# Side-chain choices in a minibinder for a HicB-like antitoxin

This site asks a binder to cover nonpolar side chains on a helix and its neighbouring strands while accommodating the charged groups around them, most of which are acidic. The target is a HicB-like antitoxin domain-containing protein from the Parcubacteria group, and the binder is an 85-residue minibinder.

Target sequence: MKKTYHIKTKYGTFGVIIWYDRADKAYLVRVPSLDNAATFGSSLADAKRMAADLIELLCVVAFDKGKIVIDDERRVFGRSKFARTTGVAELIA

Starting binder sequence: MPSRPRFELVEKHVDGSFPNAVLFANEGPAAHIGPPIREGDRLRLRFLVTAPDGRLHPFEISVPASELEPALERLEAIARAIARR

The predicted pose of the binder on its target:
Amino acid sequence: MKKTYHIKTKYGTFGVIIWYDRADKAYLVRVPSLDNAATFGSSLADAKRMAADLIELLCVVAFDKGKIVIDDERRVFGRSKFARTTGVAELIA
Amino acid sequence: MPSRPRFELVEKHVDGSFPNAVLFANEGPAAHIGPPIREGDRLRLRFLVTAPDGRLHPFEISVPASELEPALERLEAIARAIARR
């Protein structure tokens, strides 16, 4: 049964879907708000840790490309909170 | 000329530890290599590859710590092969 969890990271809180897959004997993870990115873990707790690692990596990639991240609580993260003013880097992905 | 999937490896150092990575294909993330787990002189590496059809492929291997870099190269090659489909 797929369940939604909220993973707090240093770049915001994101909803993730975690379910146990009997064929793979693994807890599979999807992150819908980040292009449905995927990972897995050997337990529910491990899957949550792997999800946090994946989310933070994806955020770092976005920041390196001059983009911002809007978490599932509508908080904005990026290289500058004032990026939407004069001299602004790209604000969305 | 055929378009090759573009992979971008992002390496994040976990405090005092080993690389982890996300690989990207044409339209988004195609693989995640999680932080290695140290088990004595060996590392347990866990990675998941998302195939173009959306199927998820989890993998886990154990390698000597001295072979981390060749192991990561092998994982990248597997991810690229799966993503080409």

All structures and binding outcomes here are computed, and none is measured. Each variant makes one substitution in the binder and is compared with the parent sequence, meaning the best design up to that point.

## Phenylalanine 47 to methionine

What happens when a flexible thioether replaces this aromatic ring in binder strand 5?

Result: The substitution is predicted to stabilize the complex, and Met47 joins the parent sequence. Both side chains only graze target Phe40, so the contacts do not explain the gain.

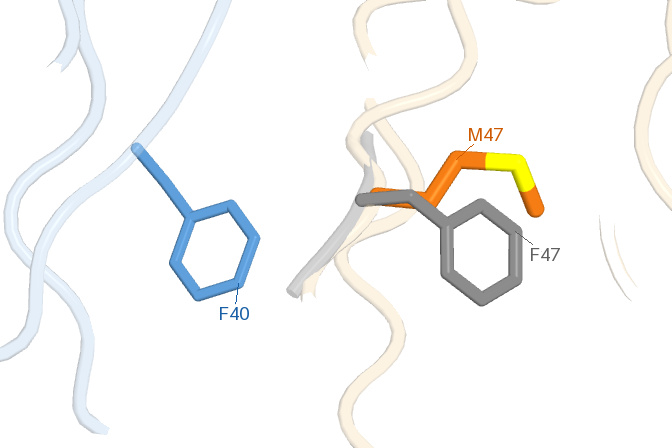
Phenylalanine 47 to methionine is shown beside target Phe40, with the old side chain gray, the new one orange and the target residue blue. Each close-up shows one of several predicted models, with close polar atoms joined by dashes; the text counts only contacts that most of the models share.

## Arginine 46 to tyrosine

How does the complex respond to a neutral ring in place of this positive charge in strand 5?

Result: A large destabilization is predicted, so Arg46 stays. The arginine lies against target Phe40 and Met50 and forms a salt bridge with target Asp46, whereas the tyrosine variant cannot be placed reliably on the target. Arginine probably suits this spot by combining a long packing surface with a charged tip.

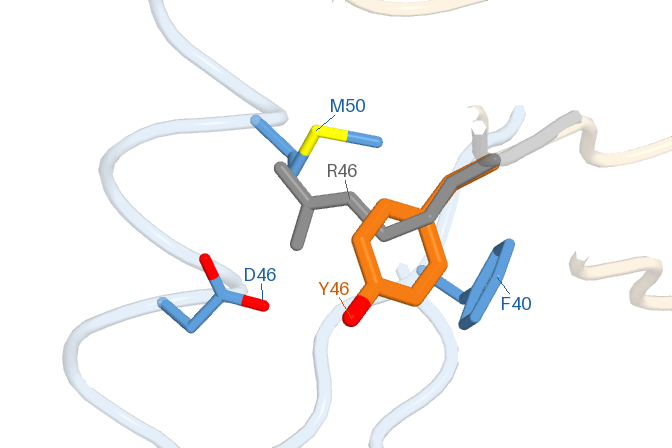
Arginine 46 to tyrosine is overlaid on the parent's pose near target Phe40, Asp46 and Met50.

## Proline 29 to isoleucine

What follows from exchanging this proline in strand 3 for a larger, branched hydrocarbon?

Result: Isoleucine is predicted to destabilize the complex greatly and is not kept. Pro29 rests against target Asp35, Ala37 and Leu58. With Ile29, the binder shifts and this position makes no lasting contact, suggesting that proline's compact shape or backbone constraint matters more than hydrophobicity alone.

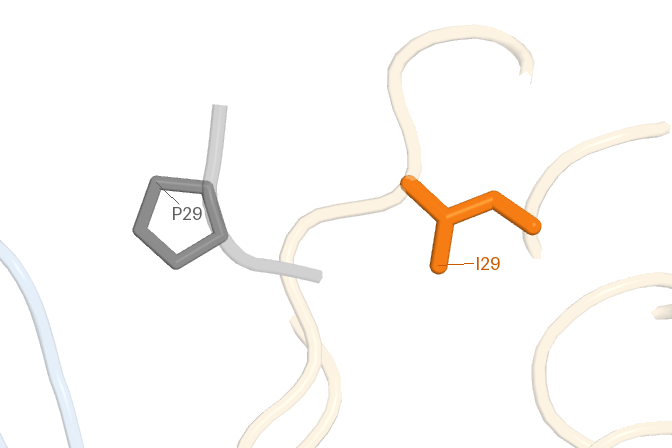
Proline 29 to isoleucine is shown with the old binder laid onto the new pose and no target residue near enough to draw.

## Leucine 48 to tryptophan

What does a broad aromatic side chain do at this position in strand 5?

Result: The modelled complex is strongly destabilized, and Leu48 remains. Leucine covers Ala38, Thr39 and Phe40 along a target strand, but no dependable arrangement emerges with tryptophan. The space may be closely matched to leucine's size and shape.

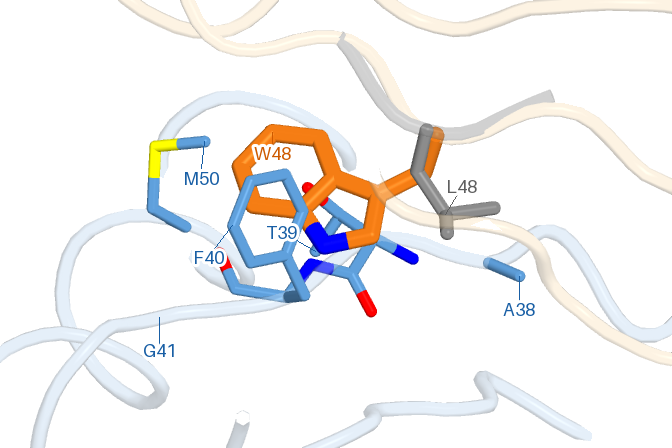
Leucine 48 to tryptophan is overlaid on the parent's pose near target Ala38, Thr39, Phe40, Gly41 and Met50.

## Histidine 32 to tyrosine

How does swapping one polar ring for another in strand 3 affect the complex?

Result: The prediction is a large destabilization, so His32 is retained. Histidine hydrogen-bonds to target Thr39 and Asp53 and also nestles against target Met50 and Leu54, spanning strand and helix. The variant's placement is uncertain, perhaps because the longer tyrosine cannot reproduce that geometry.

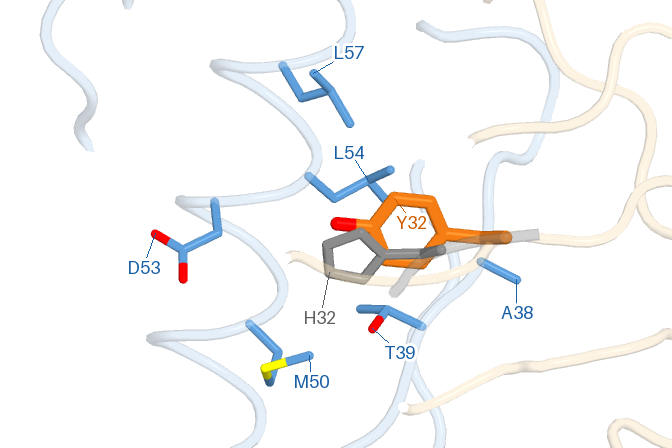
Histidine 32 to tyrosine is shown among target Ala38, Thr39, Met50, Asp53, Leu54 and Leu57.

## Histidine 13 to asparagine

What is the effect of a small amide in place of this ring in strand 1?

Result: Predicted stability is essentially unchanged, and the parent sequence keeps His13. Neither residue touches the target consistently, which probably explains the indifference.

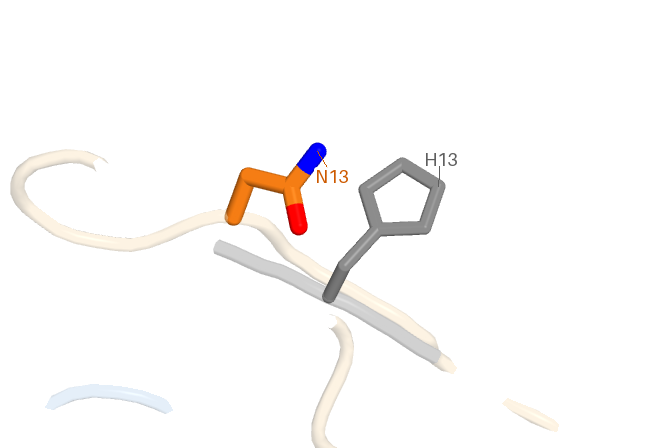
Histidine 13 to asparagine is shown with no target residue close enough to draw.

## Proline 29 to valine

How does a hydrocarbon side chain close to proline's size fare in strand 3?

Result: Valine is predicted to destabilize the complex severely, so Pro29 stays. The parent's packing against target Asp35, Ala37 and Leu58 gives way to an ill-defined binding mode. Similar size appears insufficient without the ring that restrains the backbone.

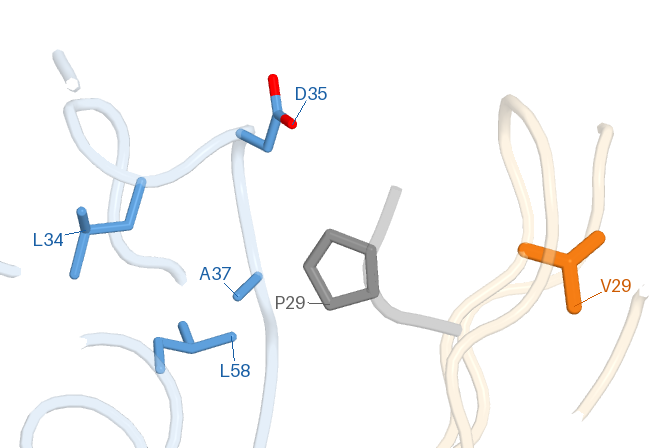
Proline 29 to valine is overlaid on the parent's pose near target Leu34, Asp35, Ala37 and Leu58.

## Leucine 48 to threonine

What happens when this strand 5 position takes a smaller, polar residue that is common in strands?

Result: The computed complex is greatly destabilized, and threonine is set aside. The variant has no trustworthy placement. Threonine may be too short and too polar to cover target Ala38, Thr39 and Phe40 as leucine does.

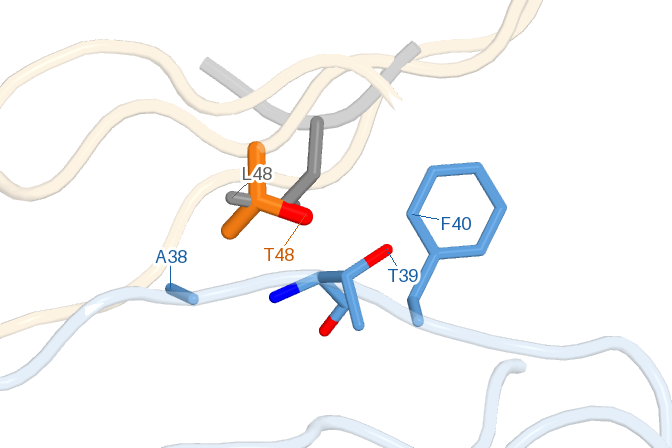
Leucine 48 to threonine is shown beside target Ala38, Thr39 and Phe40.

## Isoleucine 33 to tyrosine

What comes of putting a phenol ring in place of this branched side chain in strand 3?

Result: The substitution is predicted to destabilize the complex sharply, so Ile33 remains. Isoleucine only brushes target Asp53, yet the variant cannot be positioned with confidence. That slight contact does not explain the loss, which might arise within the binder's own structure.

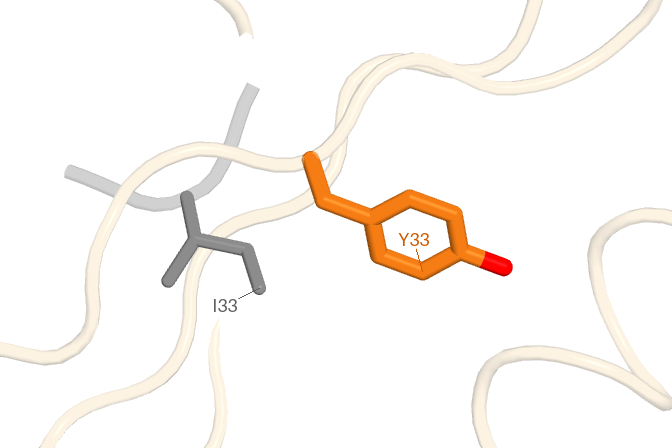
Isoleucine 33 to tyrosine is overlaid on the parent's pose, with no target residue near enough to draw.

## Proline 29 to asparagine

How does the complex respond to a hydrogen-bonding amide at this strand 3 position?

Result: A large destabilization is predicted, leaving Pro29 in place. No reliable interface appears to replace proline's fit against target Asp35, Ala37 and Leu58. An amide presumably offers neither the ring's rigidity nor its nonpolar surface.

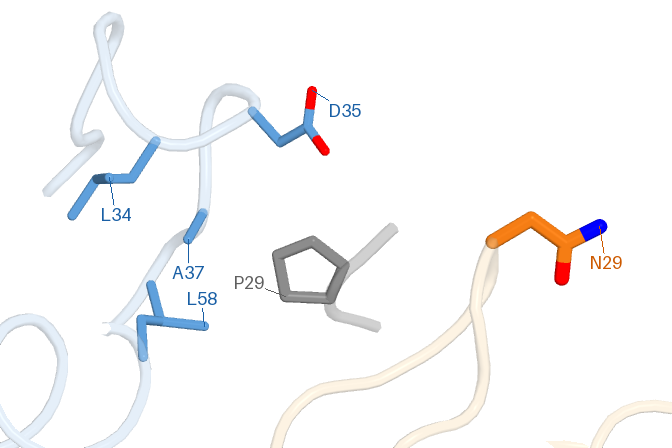
Proline 29 to asparagine is overlaid on the parent's pose near target Leu34, Asp35, Ala37 and Leu58.

## Leucine 48 to glutamate

What does a negative charge do at this point in strand 5?

Result: Glutamate strongly destabilizes the modelled complex and is not adopted. The variant's binding mode is unresolved. Occupying leucine's place against target Ala38, Thr39 and Phe40 would probably strip water from the carboxylate without supplying a countercharge.

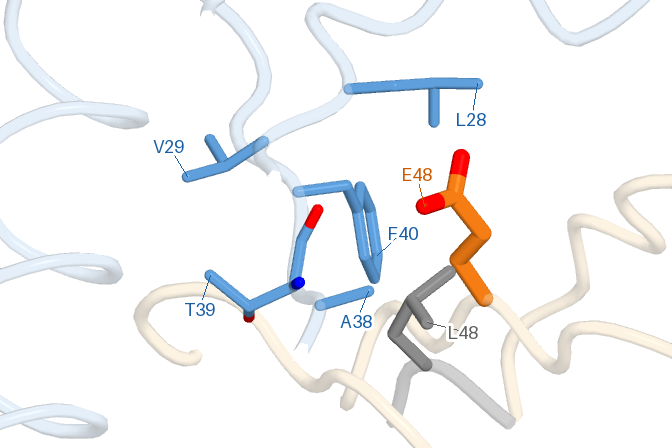
Leucine 48 to glutamate is overlaid on the parent's pose near target Leu28, Val29, Ala38, Thr39 and Phe40.

## Proline 29 to tyrosine

What follows when an aromatic ring replaces proline's small ring in strand 3?

Result: The complex is predicted to be far less stable, and Pro29 is kept. Proline's packing against target Asp35, Ala37 and Leu58 has no clear counterpart in this uncertainly placed variant. Branched, polar and aromatic replacements all fare poorly, which points to something specific to proline.

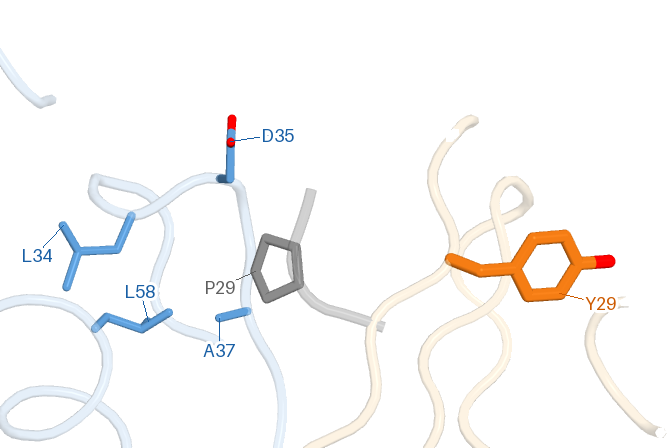
Proline 29 to tyrosine is overlaid on the parent's pose near target Leu34, Asp35, Ala37 and Leu58.

## Glycine 28 to arginine

How does adding a long, positive side chain to strand 3 affect the complex?

Result: Arginine is predicted to stabilize the complex, and Arg28 enters the parent sequence. Glycine scarcely reaches target Asp35, whereas arginine lies against this loop residue and forms a salt bridge with it. The charges are complementary, but that need not be the cause, since simply replacing a flexible glycine may steady the strand.

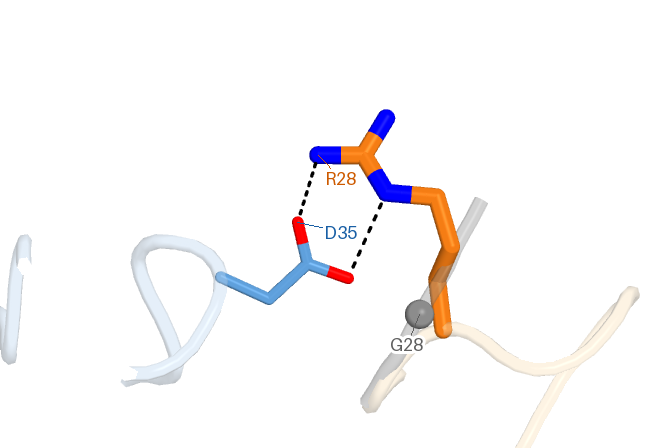
Glycine 28 to arginine is shown beside target Asp35.

## Leucine 48 to tyrosine

How does a single aromatic ring with a hydroxyl fare at this strand 5 position?

Result: Tyrosine is predicted to destabilize the complex greatly, so Leu48 stays. It keeps leucine's contacts with target Ala38, Thr39 and Phe40 and also reaches target Leu28, but binder Leu56 loses its packing against target Leu28 and Ala38. The larger ring seems to displace a neighbour, consistent with a space suited to leucine.

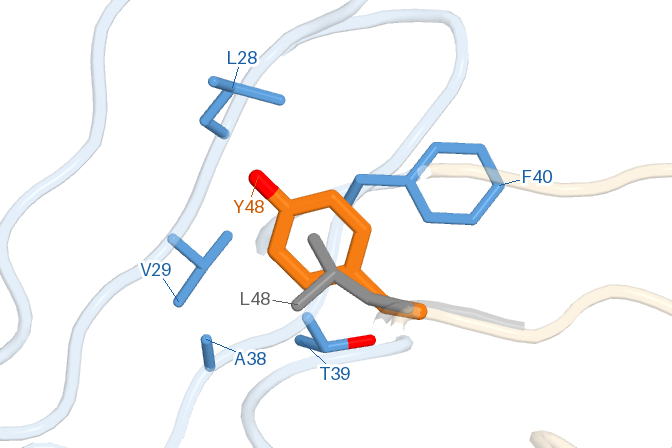
Leucine 48 to tyrosine is shown among target Leu28, Val29, Ala38, Thr39 and Phe40.

## Proline 19 to lysine

What happens when this proline in strand 2 gives way to a flexible, positive side chain?

Result: The computed complex is stabilized, and Lys19 is carried forward. Proline has no persistent target contact, while lysine forms a salt bridge with Asp53 on the target helix. Binder Asn20 moves its hydrogen bond to the backbone of Asp53, and binder His32 loses both its hydrogen bond to Asp53 and its packing against target Met50. The new charge pair plausibly outweighs those losses, though removing proline may also help the strand.

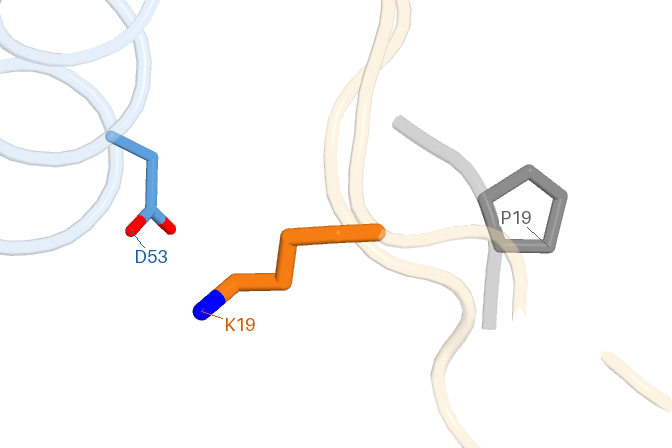
Proline 19 to lysine is shown beside target Asp53.

## Arginine 28 to glutamate

What is the effect of reversing the charge at this strand 3 position?

Result: Predicted stability stays about the same, and the parent sequence retains Arg28. The salt bridge to target Asp35 disappears, and glutamate finds no regular partner on the target. The bridge therefore seems dispensable in this background, and the earlier gain may owe more to replacing glycine than to adding positive charge.

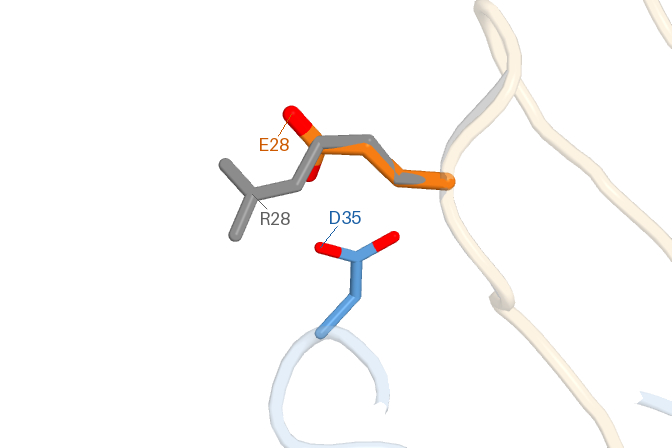
Arginine 28 to glutamate is shown beside target Asp35.

## The resulting design and what the target favors

The best design combines phenylalanine 47 to methionine, glycine 28 to arginine and proline 19 to lysine. Together they are predicted to stabilize the complex greatly relative to the start.

Final binder sequence: MPSRPRFELVEKHVDGSFKNAVLFANERPAAHIGPPIREGDRLRLRMLVTAPDGRLHPFEISVPASELEPALERLEAIARAIARR

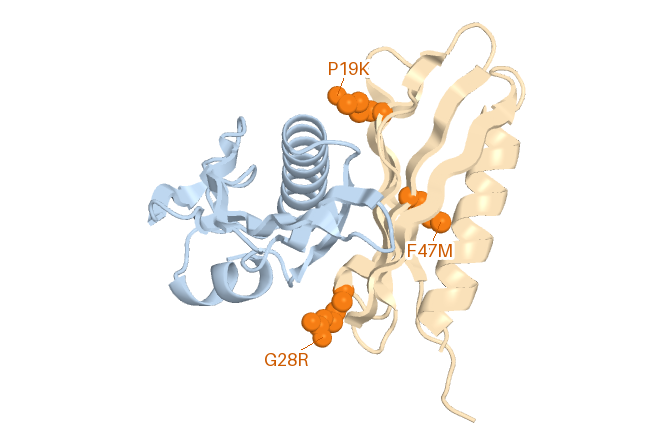
The whole final complex is shown with the target pale blue, the binder pale orange and the substituted side chains Lys19, Arg28 and Met47 as orange spheres.

The predictions favor a closely fitted centre. On the binder, that means proline at 29 against target Asp35 and Ala37, histidine at 32 against target Thr39 and Leu54, and leucine at 48 across target Ala38 to Phe40. Arginine at 46 adds packing against target Phe40 and Met50 and a positive charge for target Asp46.

Other modelled contacts surround this centre, though no variant tests them. Binder Val10, Val22 and Phe24 cover Leu57, Leu58 and Val61 on the target helix, and binder Glu8 pairs with target Lys65. Binder Leu56 lies against target Trp19, Leu28, Arg30 and Ala38.

The predicted gains come at binder positions that initially make little or no contact. They favor lysine at 19 near target Asp53, methionine at 47 for reasons the contacts leave open, and a side chain in place of glycine at 28, where arginine and glutamate fare about equally. The predictions argue against replacing Pro29, putting aromatic, small polar or acidic side chains at 48, or introducing tyrosine at 32, 33 or 46.